The binder, an antibody Fv, covers a surface of the gammaproteobacterial Trp repressor where a short loop joins two helices, and it reaches onto further helices nearby. Every structure here is predicted, and every outcome is computed from those models rather than measured.

Target sequence: MKRRSLEPLQPRAQAEEGLCRALLAMRDVGEMRAFLRDLCTPAEVEALVDRWSVVPHLLAGTPYREIHDLTAVSITTVGRVARYLNQGNGGYLAAAARAQQSRKPRRAADASIEPGLSCRAADAKAKPDKPRRAAQVRA

Starting design: VH: QVQLVQSGAEVKKPGASVKVSCKASGYTFIFATIHWVRQAPGQGLEWMGWINAWYDITNYAQKVQGRVTMTADTSTSTAYMDLRSLRSDDTAVYYCARSQFLGGIDVWGQGTTVTVSS VL: DIVMTQTPLSLSVTPGQPASISCKSSQSLLDFDGKNKLYWYLQKPGQPPQLLIYEASNRFSGVPDRFSGSGSGTDFTLKISRVEAEDVGIYYCMQYLQFSLTFGQGTKVEIK

Folding the sequences together gives this model.
């Protein structure tokens, strides 16, 4: 198992930036879904979907009890997402603010050969997720 | 600067329907839930339901279940409440209000008076 | 549904004197985030309700510091340290622990 020079040659921050650039290179939902499914285990994808699915409910001021009932996401996960939404790195809010701007009618039609990531547990021919900018949301 | 502006007063006969609009401005519409609350003359506040525009899901109070439809148009940032099969005891001021992170239900529309009389 | 009970239903106060309004819920309003989902509103004559206190004890932006909320679980209190003429109206408590939101009956506050 052990190799003679197994330490990464590249600093951690450069490796992380490289992954971020790969994510930014995806051109549509179809490519992004494929990349996430190659990059992650099924359980890891599910965890990412769970965390994202509670962000709009938290923004809307929904009680944790009701978020759990709506999404089936554990209270521990809801609480973790809320902490990062409130006192994190700003990534959740930036993504939520831009989802409406990145939504394109053609992309939504083309990319949806299968249900989107947000439709896992509540897929009922789900109406589109139409996020708006979060610049006016108080948090 | 956050505002909810509602449509004007309505006078209806029993059995008719009414559709009240609530136009939002000054915030990201799909991030908040819009609640509808009514107040009969001289009475307290009665919650009727809410709509979440992000997921396009609704929850209605049992008293009005089956007679009410709440919708949202994200392109115009407008919520709607459609109440059918009106009765005289539906005479009330109808308010829309938003719920948002940390503040709960913090901003209310000006109210829409709906009068149901024969 | 969670029943919200306010007392008193009417309160007549001399200007500058304190006022206290009680709100009791039929079950605990403590949510999984450690916060009580209890809210206080004032409805001035001819106006829509306005938020005073959120999550039991936090004053909403622009609310004077003479208003304070306290309590936990099932028992909550709104206090006005010195009632002013502009404080006249009907005060409501509301729970948003559950989607079926419920209000107290209201407490009418008048100046004597």
């Amino acid at each position: 198992m052990k190799r003679r020079s197994l330490e990464p040659l590249q600093p951690r921050a450069q490796a992380e930036e490289g992954l971020c650039r790969a994510l930014l290179a995806m051109r549509d939902v179809g490519e992004m879904r494929a990349f996430l499914r190659d990059l992650c285990t099924p359980a890891e994808v599910e965890a990412l979907v769970d965390r994202w699915s509670v962000v709009p409910h938290l923004l809307a001021g929904t009680p944790y009890r009701e978020i759990h009932d709506l999404t089936a996401v554990s209270i521990t996960t809801v609480g973790r997402v809320a902490r990062y939404l409130n006192q994190g790195n700003g990534g959740y809010l930036a993504a939520a603010a831009r989802a409406q701007q990145s939504r394109k009618p053609r992309r939504a039609a083309d990319a949806s050969i299968e249900p989107g990531l947000s439709c896992r547990a509540a897929d009922a021919k789900a109406k589109p997720d139409k996020p708006r900018r979060a610049a006016q949301v108080r948090a | 600067q956050v505002q909810l502006v509602q449509s004007g007063a309505e006078v209806k006969k029993p059995g008719a329907s009414v559709k009240v609009s609530c136009k939002a401005s000054g915030y990201t519409f799909i991030f908040a839930t819009i609640h509808w609350v009514r107040q009969a003359p001289g009475q307290g506040l009665e919650w009727m339901g809410w709509i979440n525009a992000w997921y396009d899901i609704t929850n209605y109070a049992q008293k009005v279940q089956g007679r009410v439809t709440m919708t949202a148009d994200t392109s115009t940032s407008t919520a709607y409440m459609d109440l059918r099969s009106l009765r005289s005891d539906d005479t009330a001021v109808y308010y829309c209000a938003r719920s948002q992170f940390l503040g709960g239900i913090d901003v209310w529309g000006q109210g829409t008076t709906v009068t149901v009389s024969s | 549904d969670i029943v919200m009970t306010q007392t008193p239903l009417s309160l007549s106060v001399t200007p500058g004197q304190p006022a206290s309004i009680s709100c009791k819920s039929s079950q605990s309003l403590l949510d999984f985030d450690g916060k009580n989902k209890l809210y206080w509103y004032l409805q001035k004559p001819g106006q829509p309700p306005q938020l005073l206190i959120y999550e039991a004890s936090n004053r909403f932006s622009g609310v004077p510091d003479r208003f304070s909320g306290s309590g936990s679980g099932t028992d909550f209190t709104l206090k006005i340290s010195r009632v002013e003429a502009e404080d006249v109206g009907i005060y409501y408590c509301m729970q948003y622990l559950q989607f079926s939101l419920t209000f107290g009956q209201g407490t009418k506050v008048e100046i004597k």

Binder residues are marked HC (heavy chain) or LC (light chain) and are numbered sequentially along each chain, not by an antibody scheme. In the starting model, HC F31, W54, Y55 and F101 lie against the target helices, chiefly the stretch from W52 to A60, while HC F31, S99 and F101 hydrogen-bond to the backbone at its end. LC D31, F32, D33, Y96 and F99 cover the adjoining target surface, around P63 to E66.

## HC T33G

The first mutant, HC T33G, ranks far better than the starting design and becomes the running best. Threonine at this CDR-H1 position only grazes target A60, whereas glycine forms a backbone-to-backbone hydrogen bond with it. Removing the branched side chain probably lets the main chains approach each other. As the binder shifts, HC W50 meets target T62, HC I30 meets target R103, and LC Y96 bonds to the target G61 backbone, while LC D31 releases target Y64 and R65.

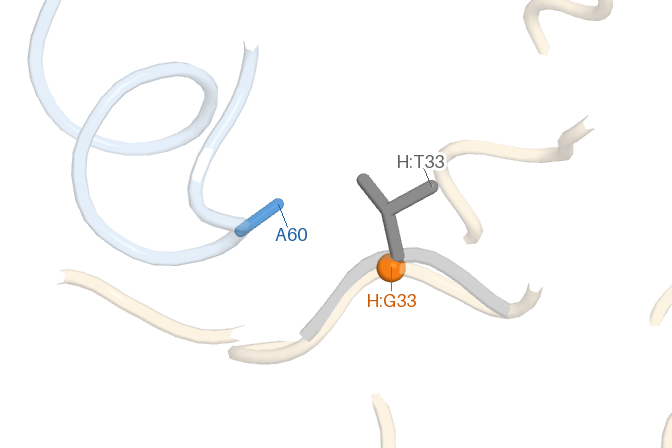
HC T33G beside target A60, with the old residue in gray, the new one in orange and the target in blue. Only one of the repeated predictions is pictured each time, with dashes for its possible hydrogen bonds; the discussion ignores those that don't recur across predictions.

## HC T58R

Predicted affinity is essentially unchanged by HC T58R, which is not kept. Neither side chain makes a lasting target contact from this CDR-H2 position, so the added charge appears to find no partner.

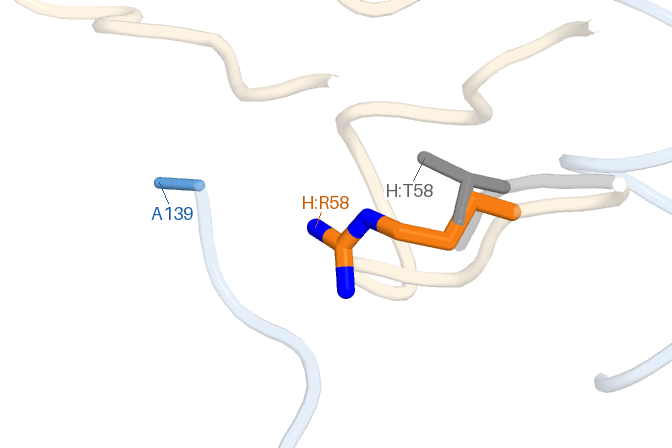
HC T58R, shown with target A139.

## HC W54M

HC W54M is expected to reduce affinity, and tryptophan stays. In CDR-H2 it rests against target W52, P56, A96, A99 and R103, with a backbone hydrogen bond to the last. Methionine retains only target P56, suggesting that a narrow, flexible chain cannot span this patch as a flat ring does.

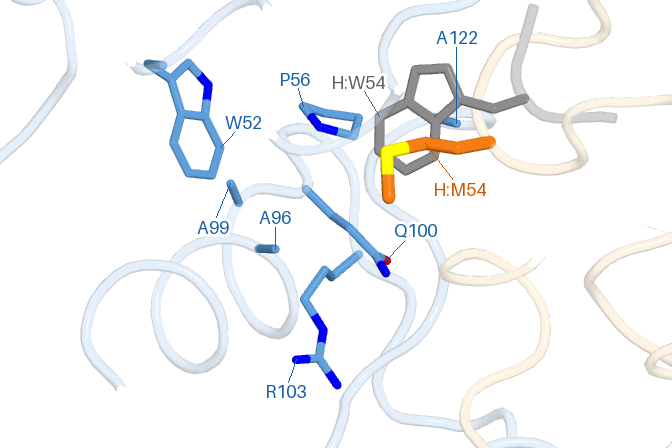
HC W54M among target W52, P56, A96, A99 and R103.

## HC Q100I

The CDR-H3 mutant HC Q100I ranks level with the running best and is set aside. A main-chain hydrogen bond with target G61 gives way to glancing contact with target L59 and G61. Isoleucine finds no real hydrophobic packing, yet the lost bond carries no evident net cost.

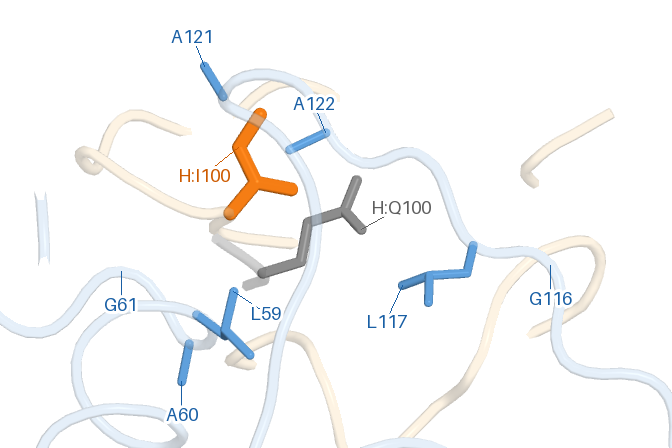
HC Q100I near target L59, A60 and G61.

## HC F31L

Predicted affinity increases with HC F31L, and the change is carried forward. Phenylalanine in CDR-H1 lies against target L59, A96 and A97; leucine keeps A96 and the backbone hydrogen bond with target A60. Although its own packing shrinks, CDR-H2 engages more closely: HC W50 bonds to the target A60 backbone, HC N52 settles against that residue, and HC N59 bonds to target E66. The smaller side chain may therefore help by letting the heavy chain reseat.

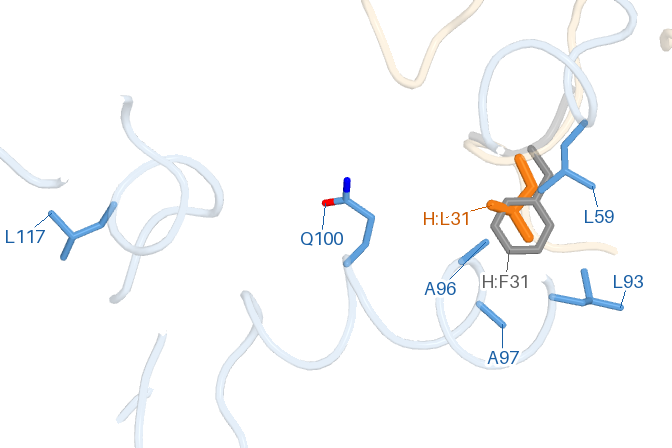
HC F31L with target L59, A96 and A97.

## HC W54F

HC W54F makes little difference to predicted affinity and is not adopted. Tryptophan now covers target W52, P56, A96 and Q100, while phenylalanine covers target P56, A96 and A99. Both rings bridge P56 and A96, which methionine fails to do, so that bridge may be what the position requires.

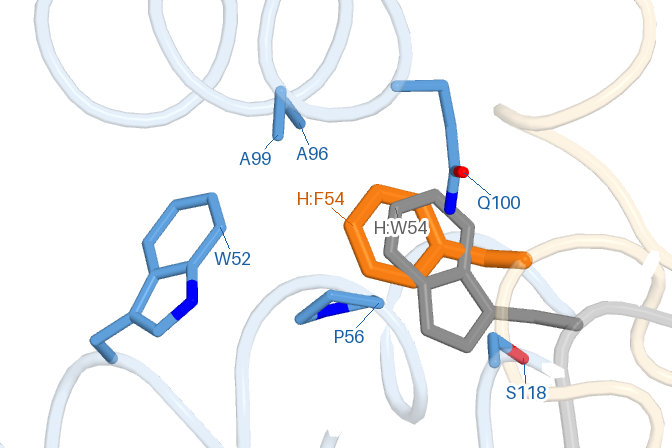
HC W54F among target W52, P56, A96, A99 and Q100.

## LC Q98L

With LC Q98L, predicted affinity is far lower, and glutamine is retained. This CDR-L3 residue merely brushes target P63 before the change and target E66 after it, so its own contacts do not explain the loss. The cause may lie in the altered pose, in which LC D31 and F32 gain contacts around target Y64 but HC W50 and N52 lose their hold around target A60 and T62.

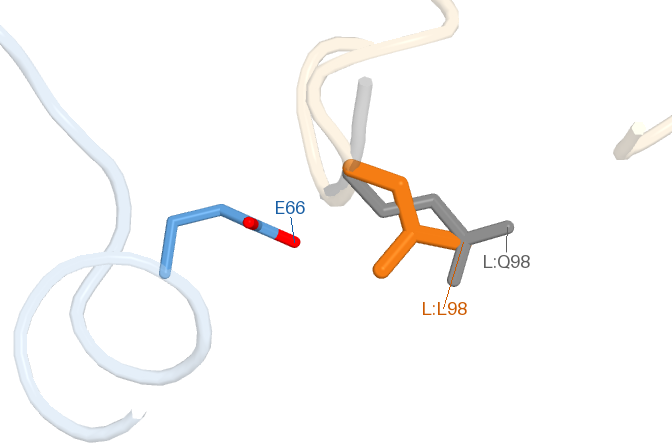
LC Q98L beside target E66.

## HC G103L

HC G103L is expected to enhance affinity and joins the running best. Glycine in CDR-H3 lightly touches target G61, and leucine has no persistent target contact, so any benefit is probably indirect. The neighbouring HC L102 now packs against target N86, perhaps because replacing a flexible glycine alters the loop's shape. The gain comes although HC L31 loses its bond to target A60 and HC F101 its packing against target L59.

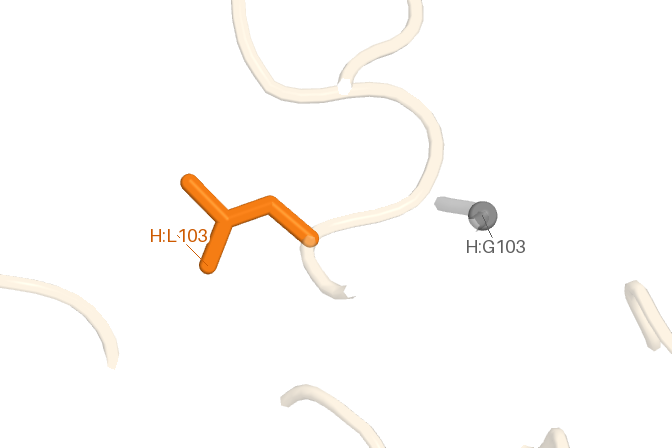
HC G103L, with no target residue near enough to be drawn.

## HC W50L

The ranking hardly moves with HC W50L, so the running best stands. Tryptophan in CDR-H2 bonds to the target A60 backbone and lies against target T62, whereas leucine only skims both. These contacts seem dispensable here, or are offset by new packing of LC D31 against target Y64.

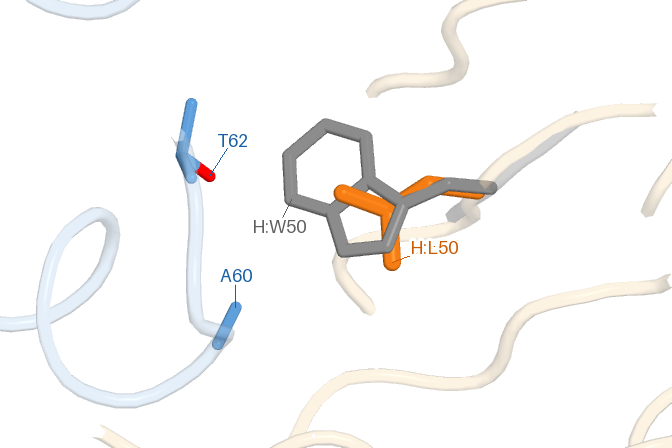
HC W50L next to target A60 and T62.

## HC Y55W

HC Y55W ranks worse than the running best and is dropped. The CDR-H2 tyrosine hydrogen-bonds to the target S53 backbone while resting on target P56 and H57. Tryptophan packs against the same stretch but bonds to H57 instead, and HC W50 and N52 lose their contacts with target A60. A bulkier ring without the hydroxyl apparently suits this site less well.

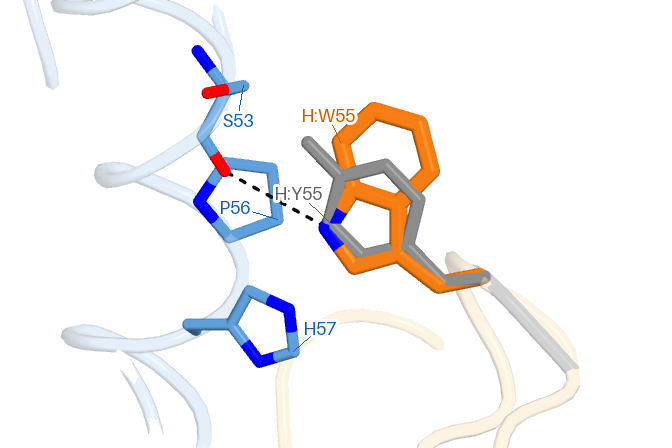
HC Y55W against target S53, P56 and H57.

## HC T28N

HC T28N is expected neither to help nor to hurt, and it is left out. This CDR-H1 residue trades a faint contact with target R133 for equally faint ones with target A97 and Q100, as befits a position on the rim.

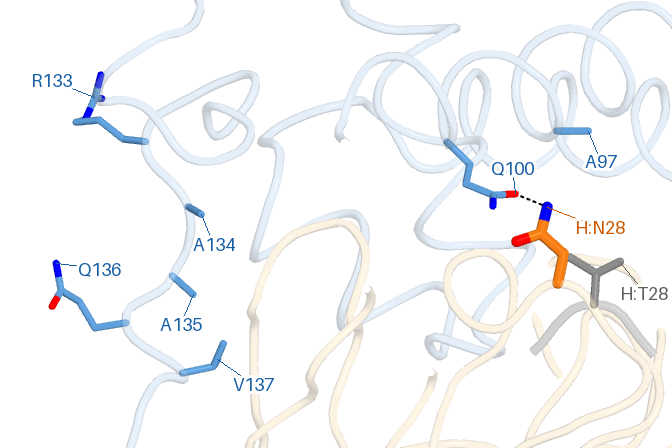
HC T28N with target A97, Q100 and R133.

## HC Y55S

Predicted affinity decreases with HC Y55S, so tyrosine again remains. Serine keeps neither the bond to target S53 nor the packing against target P56 and H57, and the adjacent HC W54 slips off target W52 and A96. Taken with the tryptophan mutant, this suggests that the site favors a hydroxyl held at the far end of a ring.

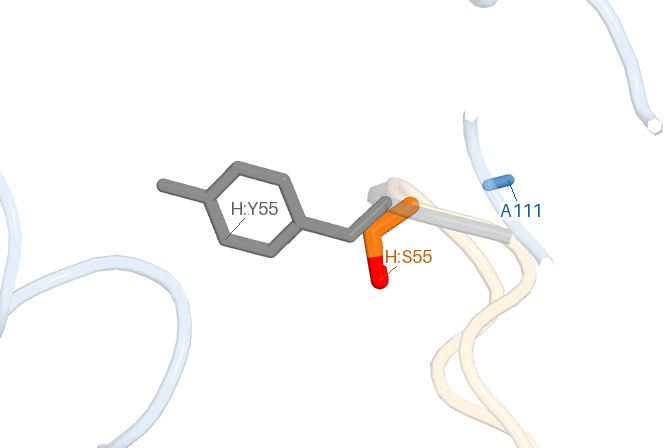
HC Y55S, shown with target A111.

## LC Y96A

LC Y96A is expected to hurt and is not carried forward. The CDR-L3 tyrosine lies over target G61 and P63 and bonds to the G61 backbone, while alanine scarcely reaches P63. CDR-H2 contacts with target A60 and E66 also disappear, so the ring may both grip the target loop and steady the binder's orientation.

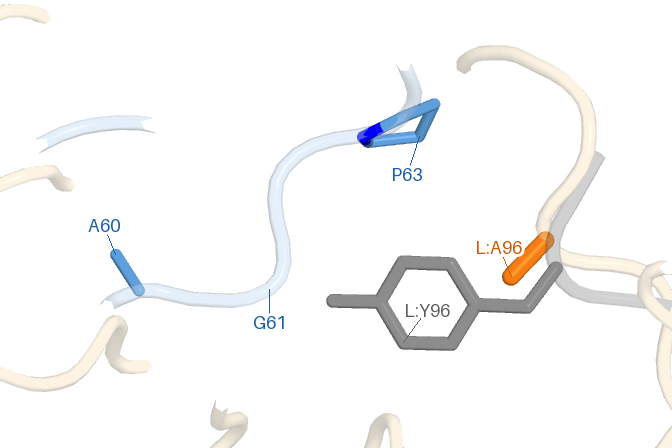
LC Y96A beside target A60, G61 and P63.

## HC I30W

Predicted affinity holds about steady with HC I30W, and isoleucine is kept. Isoleucine makes no stable target contact from CDR-H1, whereas tryptophan bonds to the target A96 backbone and leans on target Q101. The contacts do not explain why these additions bring no gain.

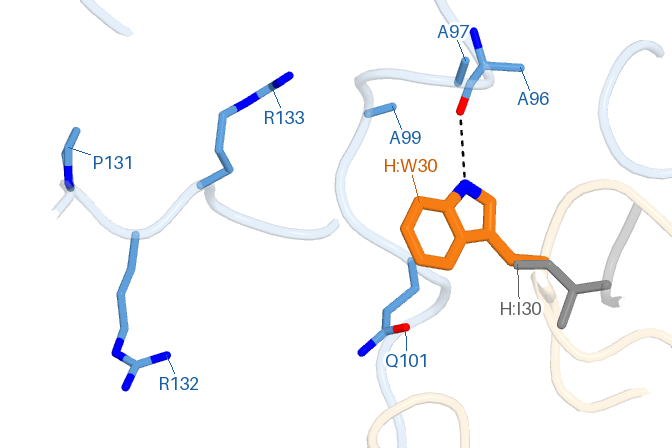
HC I30W near target A96, A97, A99 and Q101.

## HC Q100T

HC Q100T ranks about the same as the running best and does not replace it. Glutamine and threonine both make only marginal contact with target L59 and G61. As with isoleucine, the side chain here seems to matter little.

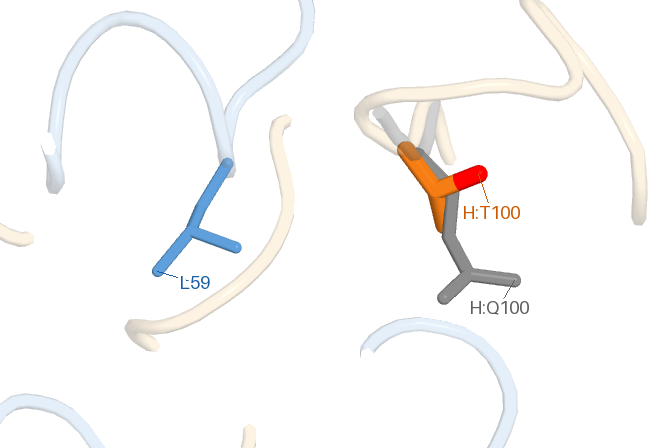
HC Q100T beside target L59.

## The resulting interface

The overall best design carries HC T33G/F31L/G103L and ranks far better than the start, with a confidently predicted interface.

Its sequence: VH: QVQLVQSGAEVKKPGASVKVSCKASGYTFILAGIHWVRQAPGQGLEWMGWINAWYDITNYAQKVQGRVTMTADTSTSTAYMDLRSLRSDDTAVYYCARSQFLLGIDVWGQGTTVTVSS VL: DIVMTQTPLSLSVTPGQPASISCKSSQSLLDFDGKNKLYWYLQKPGQPPQLLIYEASNRFSGVPDRFSGSGSGTDFTLKISRVEAEDVGIYYCMQYLQFSLTFGQGTKVEIK

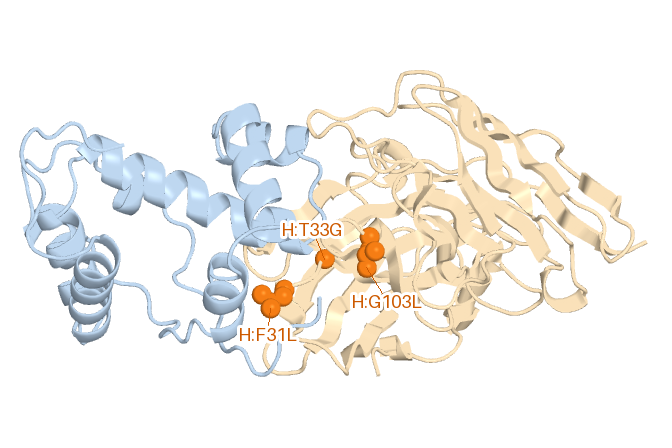
The whole complex, with the target in pale blue, the binder in pale orange and the side chains that differ from the start as orange spheres.

The predictions favor a binder that closely approaches the target backbone from L59 to G61, with hydrogen bonds from HC G33, S99 and F101 and LC Y96. They prefer glycine to threonine at HC 33, leucine to phenylalanine at HC 31, and leucine to glycine at HC 103, the last apparently acting through its loop. Around this centre, HC F101 packs against target L58, A82, L85 and N86, and LC F32, D33 and F99 cover target P63 to E66, although no mutant tests those binder positions.

Aromatic side chains are favored on either flank: tryptophan or phenylalanine at HC 54 to bridge target P56 and A96, and tyrosine at HC 55 and LC 96, each pairing proline packing with a bond to the target backbone. The changes tried at HC 28, 30, 50, 58 and 100 make little predicted difference. The choices to avoid, on these predictions, are methionine at HC 54, serine or tryptophan at HC 55, alanine at LC 96 and, above all, leucine at LC 98.